# Nanobody substitutions against a Bradyrhizobium MarR-family regulator

The target is a MarR-family DNA-binding transcriptional regulator from Bradyrhizobium.

Target sequence: MTEKEYPERTVRDFIWNIVEIHSQLEEIHKSWAQLLGISESQWLILMAIDELDEGRGVSGTAVANKLRIHPAFVTNQTKKLEKLGLLVRVTSPDDARFLEISLTQKALTDIANLSIKRQALNSTIFAELDEETLRYLNRRLSSIAKNSRLASQKLALGVL

Starting nanobody, numbered sequentially along the chain: QVQLVEYGGGSVQAGGYLRLSCVASGSIFGIKLRGWYRQAPGKERELVASINNYGVTAYADSVKGRFTISRDNAKNTVYLQMNSLKPEDTAVYYCAALIRVFSGYDYWGQGTQVTVSS

All structures and effects on binding described here are model predictions, untested by experiment.

## 1. Arg100Gly

Arg100Gly, in CDR3, ranks worse than the starting design. The arginine lies against target Asp50 and Glu51 and forms a salt bridge with the latter. With glycine, the nanobody cannot be placed reliably, perhaps because the charge pair is gone and the loop is more flexible. The starting design remains the baseline.

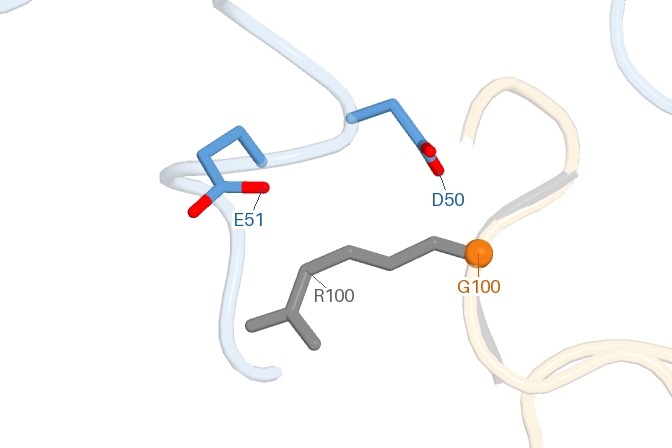
Arg100Gly beside target Asp50 and Glu51, with the old side chain in gray, the new residue in orange and target residues in blue. In every panel, a dashed line is a polar contact in that particular model; the discussion ignores those that don't recur across predictions.

## 2. Leu98Phe

Leu98Phe, also in CDR3, is predicted to stabilize the complex. Leucine only grazes target Ala112, whereas phenylalanine rests against both Ala112 and Ser115. These small helical residues probably leave room that the ring fills more fully. Phe98 enters the baseline.

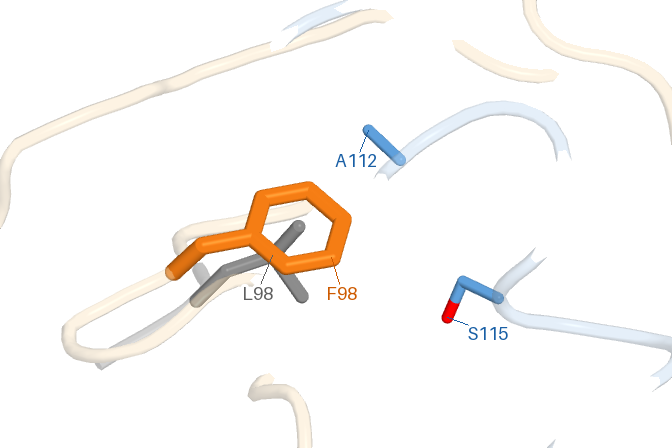
Leu98Phe with target Ala112 and Ser115.

## 3. Ser50Asn + Phe102Lys

Ser50Asn + Phe102Lys gives a large predicted loss. In the baseline, CDR2 Ser50 hydrogen-bonds to target Gln105 and Thr109, while CDR3 Phe102 sits among target Trp43, Leu46, Met47, Asp50 and Ile111. The variant has no dependable binding mode. A charge in that mostly hydrophobic pocket is a plausible cause, although asparagine may contribute. Both substitutions are dropped.

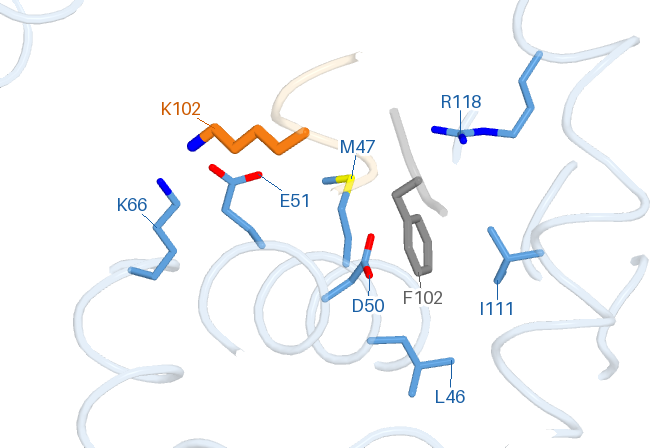
Phe102Lys, overlaid on the earlier design's pose, near target Leu46, Met47, Asp50 and Ile111.

## 4. Val101Met

With Val101Met in CDR3, the nanobody is expected to be a stronger binder. Methionine keeps valine's contacts with target Leu108 and Ile111, adds packing against Asp50 and Ala112, and makes a backbone hydrogen bond to Arg118 alongside the existing one to Asp50. Its longer, flexible side chain appears to cover this patch better, outweighing the loss of binder Asp106's hydrogen bond to target Gln119. Met101 is retained.

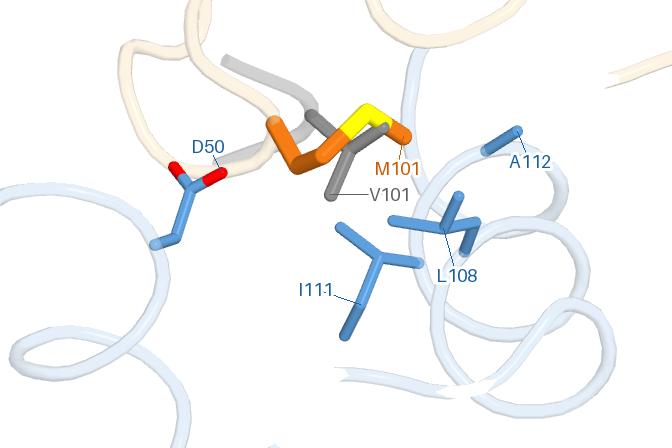
Val101Met among target Asp50, Leu108, Ile111 and Ala112.

## 5. Phe102Tyr

Phe102Tyr is predicted to diminish binding sharply. Of phenylalanine's pocket contacts, tyrosine keeps only target Met47 and now touches His29, while the backbone hydrogen bonds to Asp50 and Arg118 disappear. Farther away, binder Leu47 and Ala58 lose their packing. The pocket seems unable to accommodate the added hydroxyl without a shift of the whole nanobody. Phe102 stays.

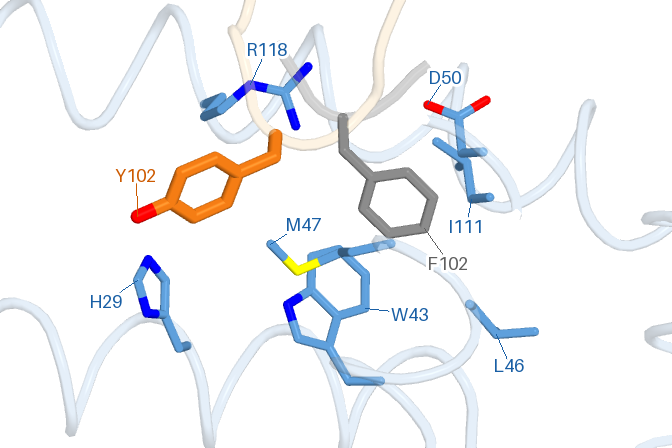
Phe102Tyr with target His29, Trp43, Leu46, Met47 and Ile111.

## 6. Gly104Arg

Gly104Arg, in CDR3, ranks far worse. The glycine backbone hydrogen-bonds to target Asn122, but arginine finds no lasting partner. Binder Ser103 and Asp106 also lose hydrogen bonds, to target Asn122 and Ser115 respectively. The loop may need glycine's conformational freedom, and nearby target Arg118 could repel the new charge. The baseline is unchanged.

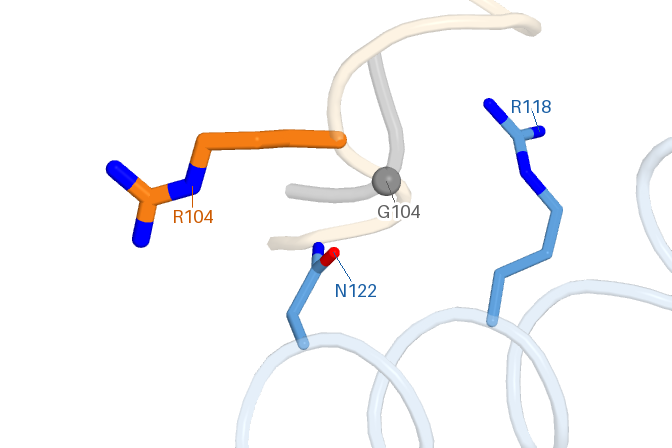
Gly104Arg near target Arg118 and Asn122.

## 7. Ser50Leu + Phe98Pro

Ser50Leu + Phe98Pro is predicted to destabilize the complex severely, and its geometry is uncertain. Leucine cannot reproduce serine's side-chain hydrogen bonds to target Gln105 and Thr109. Proline removes the ring covering target Ala112 and Ser115 and may distort the base of CDR3. Either could account for the result, and neither is kept.

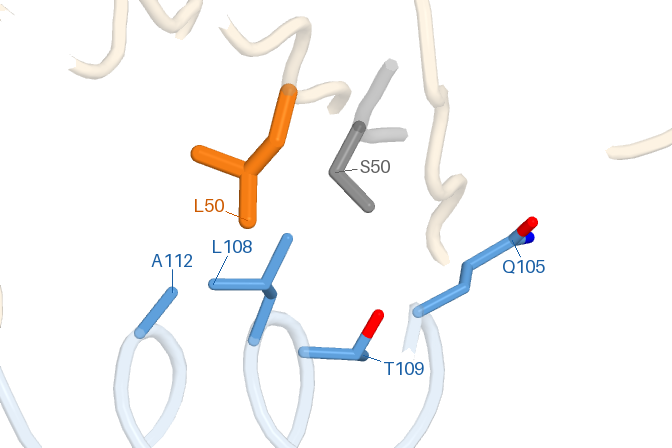
Ser50Leu beside target Gln105, Leu108, Thr109 and Ala112.

## 8. Leu33Thr + Val56Leu

Leu33Thr + Val56Leu is expected to make a much weaker binder. CDR1 Leu33 normally meets target Leu108, and CDR2 Val56 lies against target Gln105, also bonding to it through the backbone. Threonine offers less hydrophobic surface and leucine adds bulk, but with no reliable model of the complex, the cause stays unresolved. The pair is discarded.

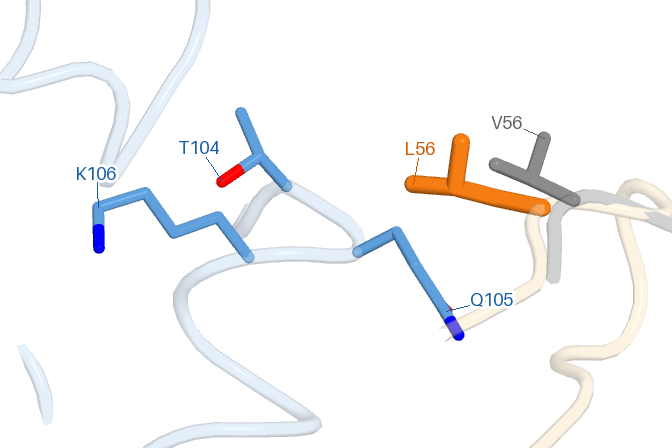
Val56Leu, overlaid on the earlier design's pose, with target Thr104, Gln105 and Lys106.

## 9. Phe102Leu + Tyr105Leu

Phe102Leu + Tyr105Leu, both in CDR3, ranks far below the baseline. Leu102 still reaches the hydrophobic pocket but loses its packing against target Asp50 and its backbone hydrogen bond to Arg118. Binder position 105 has no persistent contact before or after. Leucine may underfill the pocket, though an effect of Tyr105Leu on loop shape cannot be excluded. Neither is carried forward.

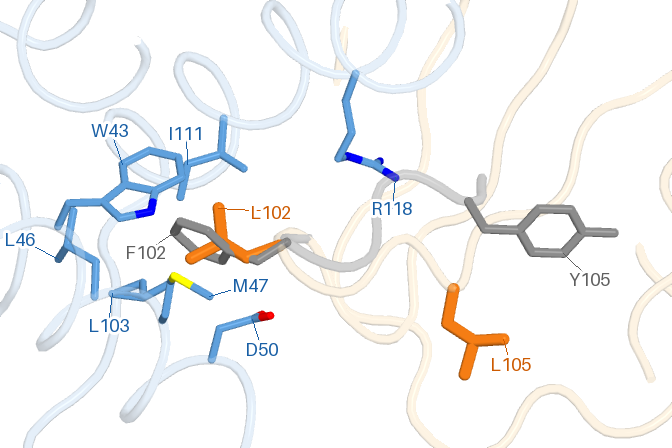
Phe102Leu + Tyr105Leu with target Trp43, Leu46, Met47, Asp50, Ile111 and Arg118.

## 10. Ile51Leu

Ile51Leu, in CDR2, leaves predicted binding essentially unchanged. Both residues merely brush target Gln105, so exchanging one hydrophobic isomer for another probably matters little to the interface. The baseline keeps isoleucine.

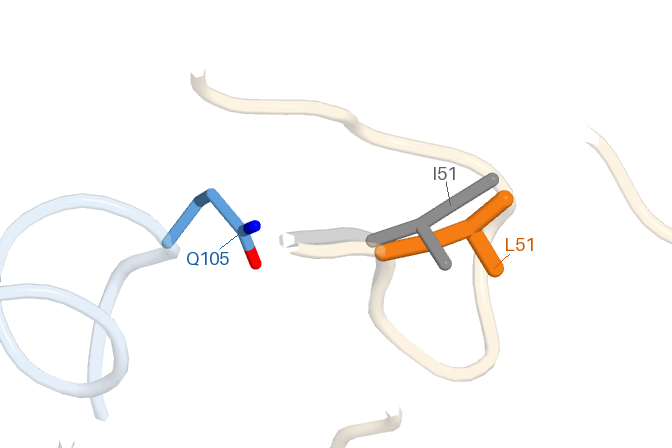
Ile51Leu next to target Gln105.

## 11. Asn52Gln + Phe98Val

Asn52Gln + Phe98Val produces a large predicted loss. CDR2 Asn52 both touches and hydrogen-bonds to target Gln105, and glutamine's extra length may misplace the amide. Valine is probably too short to replace Phe98 over target Ala112 and Ser115. No convincing arrangement emerges to test either explanation, and both substitutions are set aside.

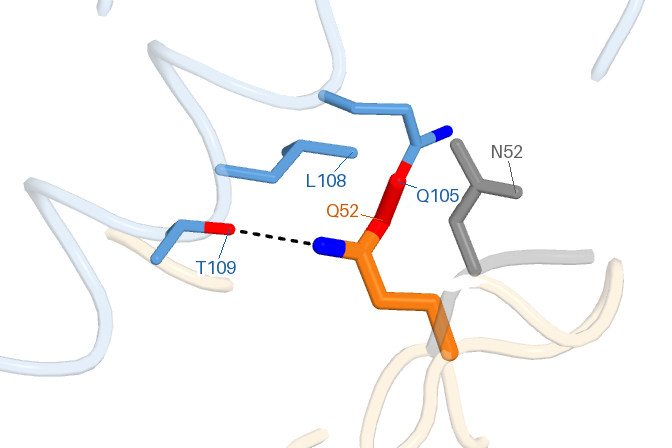
Asn52Gln near target Gln105, Leu108 and Thr109.

## 12. Ser50Gly + Asn52Asp

Ser50Gly + Asn52Asp ranks much worse. Glycine gives up serine's hydrogen bonds to target Gln105 and Thr109, while aspartate still touches Gln105 but no longer bonds to it. The result suggests that this polar patch needs matched hydrogen-bonding partners, though the two contributions cannot be separated. The baseline stands.

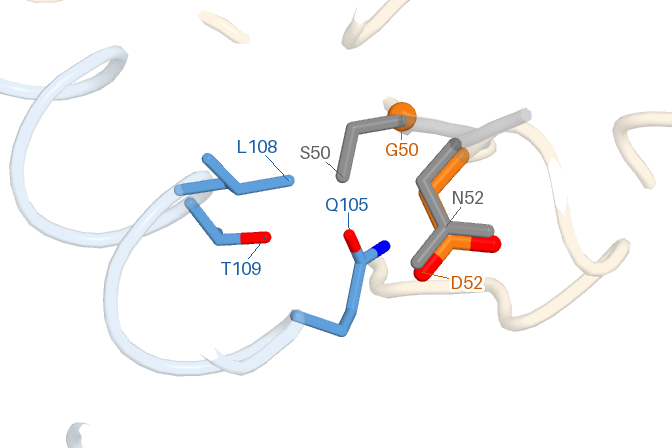
Ser50Gly + Asn52Asp with target Gln105, Leu108 and Thr109.

## 13. Val56Asp + Ala58Ser

Val56Asp + Ala58Ser, both in CDR2, is predicted to boost binding. Serine preserves alanine's packing against target Thr109 and adds hydrogen bonds to Thr109 and Gln105. Asp56 remains against Gln105 without valine's backbone hydrogen bond, while binder Ser50 gains one to that residue. A richer polar network is a likely explanation, but neither substitution is tested alone. Both join the baseline.

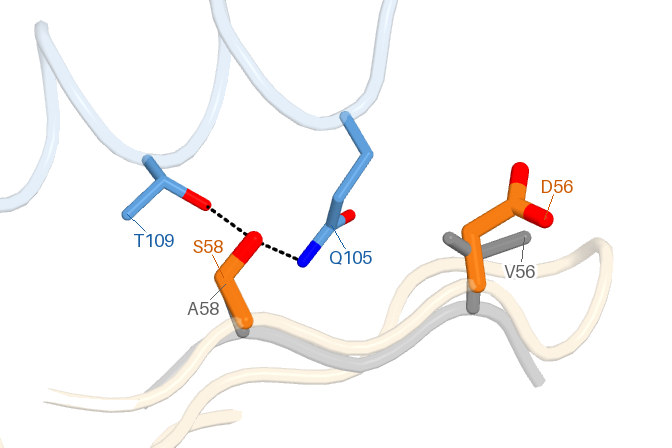
Val56Asp + Ala58Ser facing target Gln105 and Thr109.

## 14. Ser103Phe + Tyr105Pro

Ser103Phe + Tyr105Pro, in CDR3, yields a predicted gain. Serine only skims target Arg118 and Asn122, whereas phenylalanine settles against Met47. Proline lightly touches target Ser115 and Gln119, where tyrosine had no stable contact, and may stiffen the loop. Binder framework residues Tyr37 and Glu44 also gain packing against target Ile116. Together these changes apparently outweigh losses that include binder Phe102's backbone hydrogen bond to target Asp50 and Met101's contact with target Ala112. The pair is adopted.

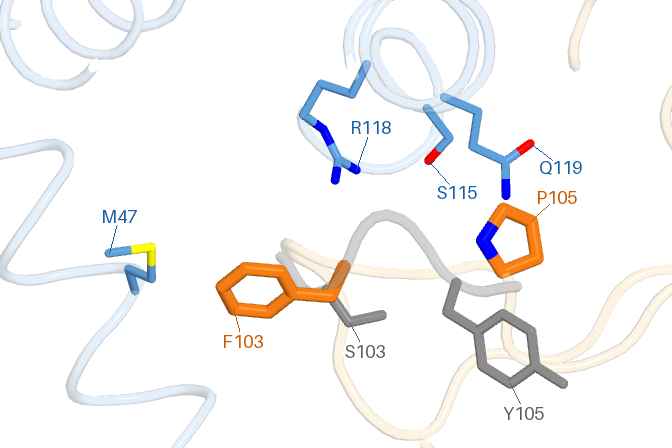
Ser103Phe + Tyr105Pro with target Met47, Ser115, Arg118 and Gln119.

## 15. Ile51Thr + Phe102Leu

Ile51Thr + Phe102Leu ranks worse. Binder position 51 remains marginal to the interface. Leu102 keeps target Trp43 and Met47 but loses Leu46, Asp50 and Ile111, and neighboring Phe103 comes away from target Met47. Poorer pocket filling would fit both variants containing Leu102, although threonine could also disturb the nanobody's own packing. Neither substitution is retained.

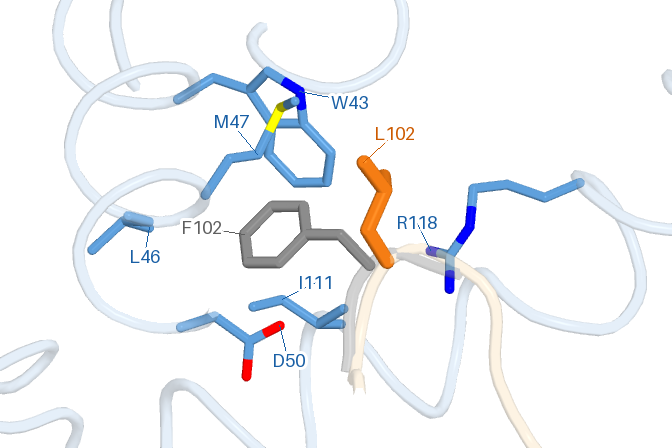
Phe102Leu among target Trp43, Leu46, Met47, Asp50 and Ile111.

## 16. Met101Glu

Met101Glu is predicted to destabilize the complex greatly, leaving the nanobody's placement in doubt. Methionine contacts target Asp50, Leu108 and Ile111. Glutamate would put a negative charge against two hydrophobic residues and beside another carboxylate, which probably explains why it fares so much worse than methionine. Met101 stays.

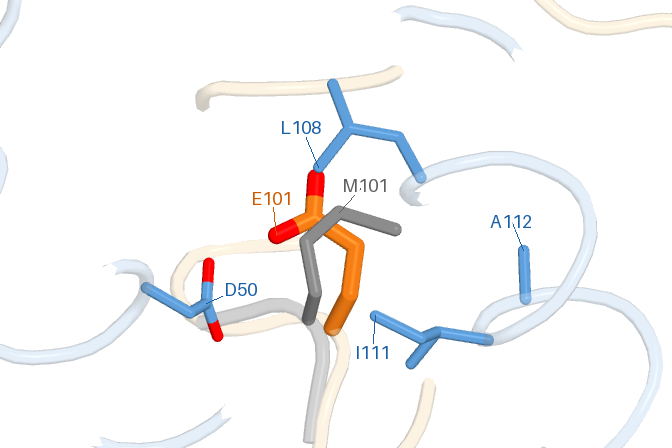
Met101Glu with target Asp50, Leu108, Ile111 and Ala112.

## The best design and what the target favors

Variant 14 is the best design overall, carrying Val56Asp + Ala58Ser + Leu98Phe + Val101Met + Ser103Phe + Tyr105Pro. It ranks far better than the start, and its interface is modelled with confidence.

Final sequence: QVQLVEYGGGSVQAGGYLRLSCVASGSIFGIKLRGWYRQAPGKERELVASINNYGDTSYADSVKGRFTISRDNAKNTVYLQMNSLKPEDTAVYYCAAFIRMFFGPDYWGQGTQVTVSS

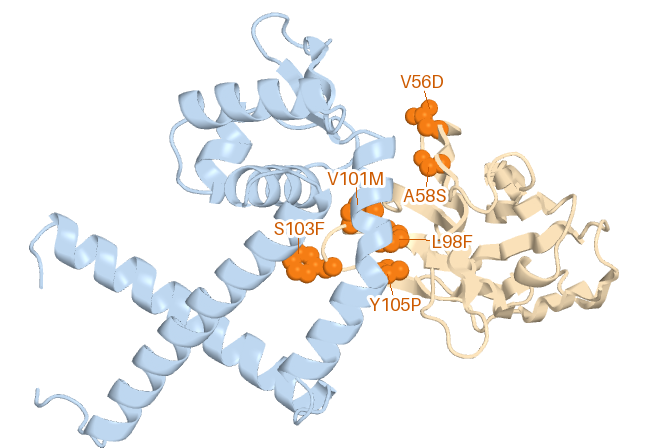
The final complex, with the target in pale blue, the binder in pale orange and side chains that differ from the start as orange spheres.

In CDR3, the predictions favor well-fitted hydrophobic side chains: Phe102 in the pocket formed by target Trp43, Leu46, Met47 and Ile111, Met101 against target Leu108 and Ile111, and Phe98 over target Ala112 and Ser115. Phe103 and Pro105 are favored as a pair.

Around this core, the predictions favor polar partners. Binder Ser50, Asn52 and Ser58 hydrogen-bond with the target's Gln105 and Thr109 patch, with Asp56 alongside. Binder Lys32 and Arg100 form salt bridges with target Asp50 and Glu51 respectively, while the framework covers target Ile116.

The predictions argue against glutamate at binder position 101, tyrosine at 102, arginine in place of Gly104, and glycine in place of Arg100. On the less direct evidence of paired substitutions, it also seems best to avoid leucine or lysine at 102, a smaller residue at 98, and changes to Ser50 or Asn52.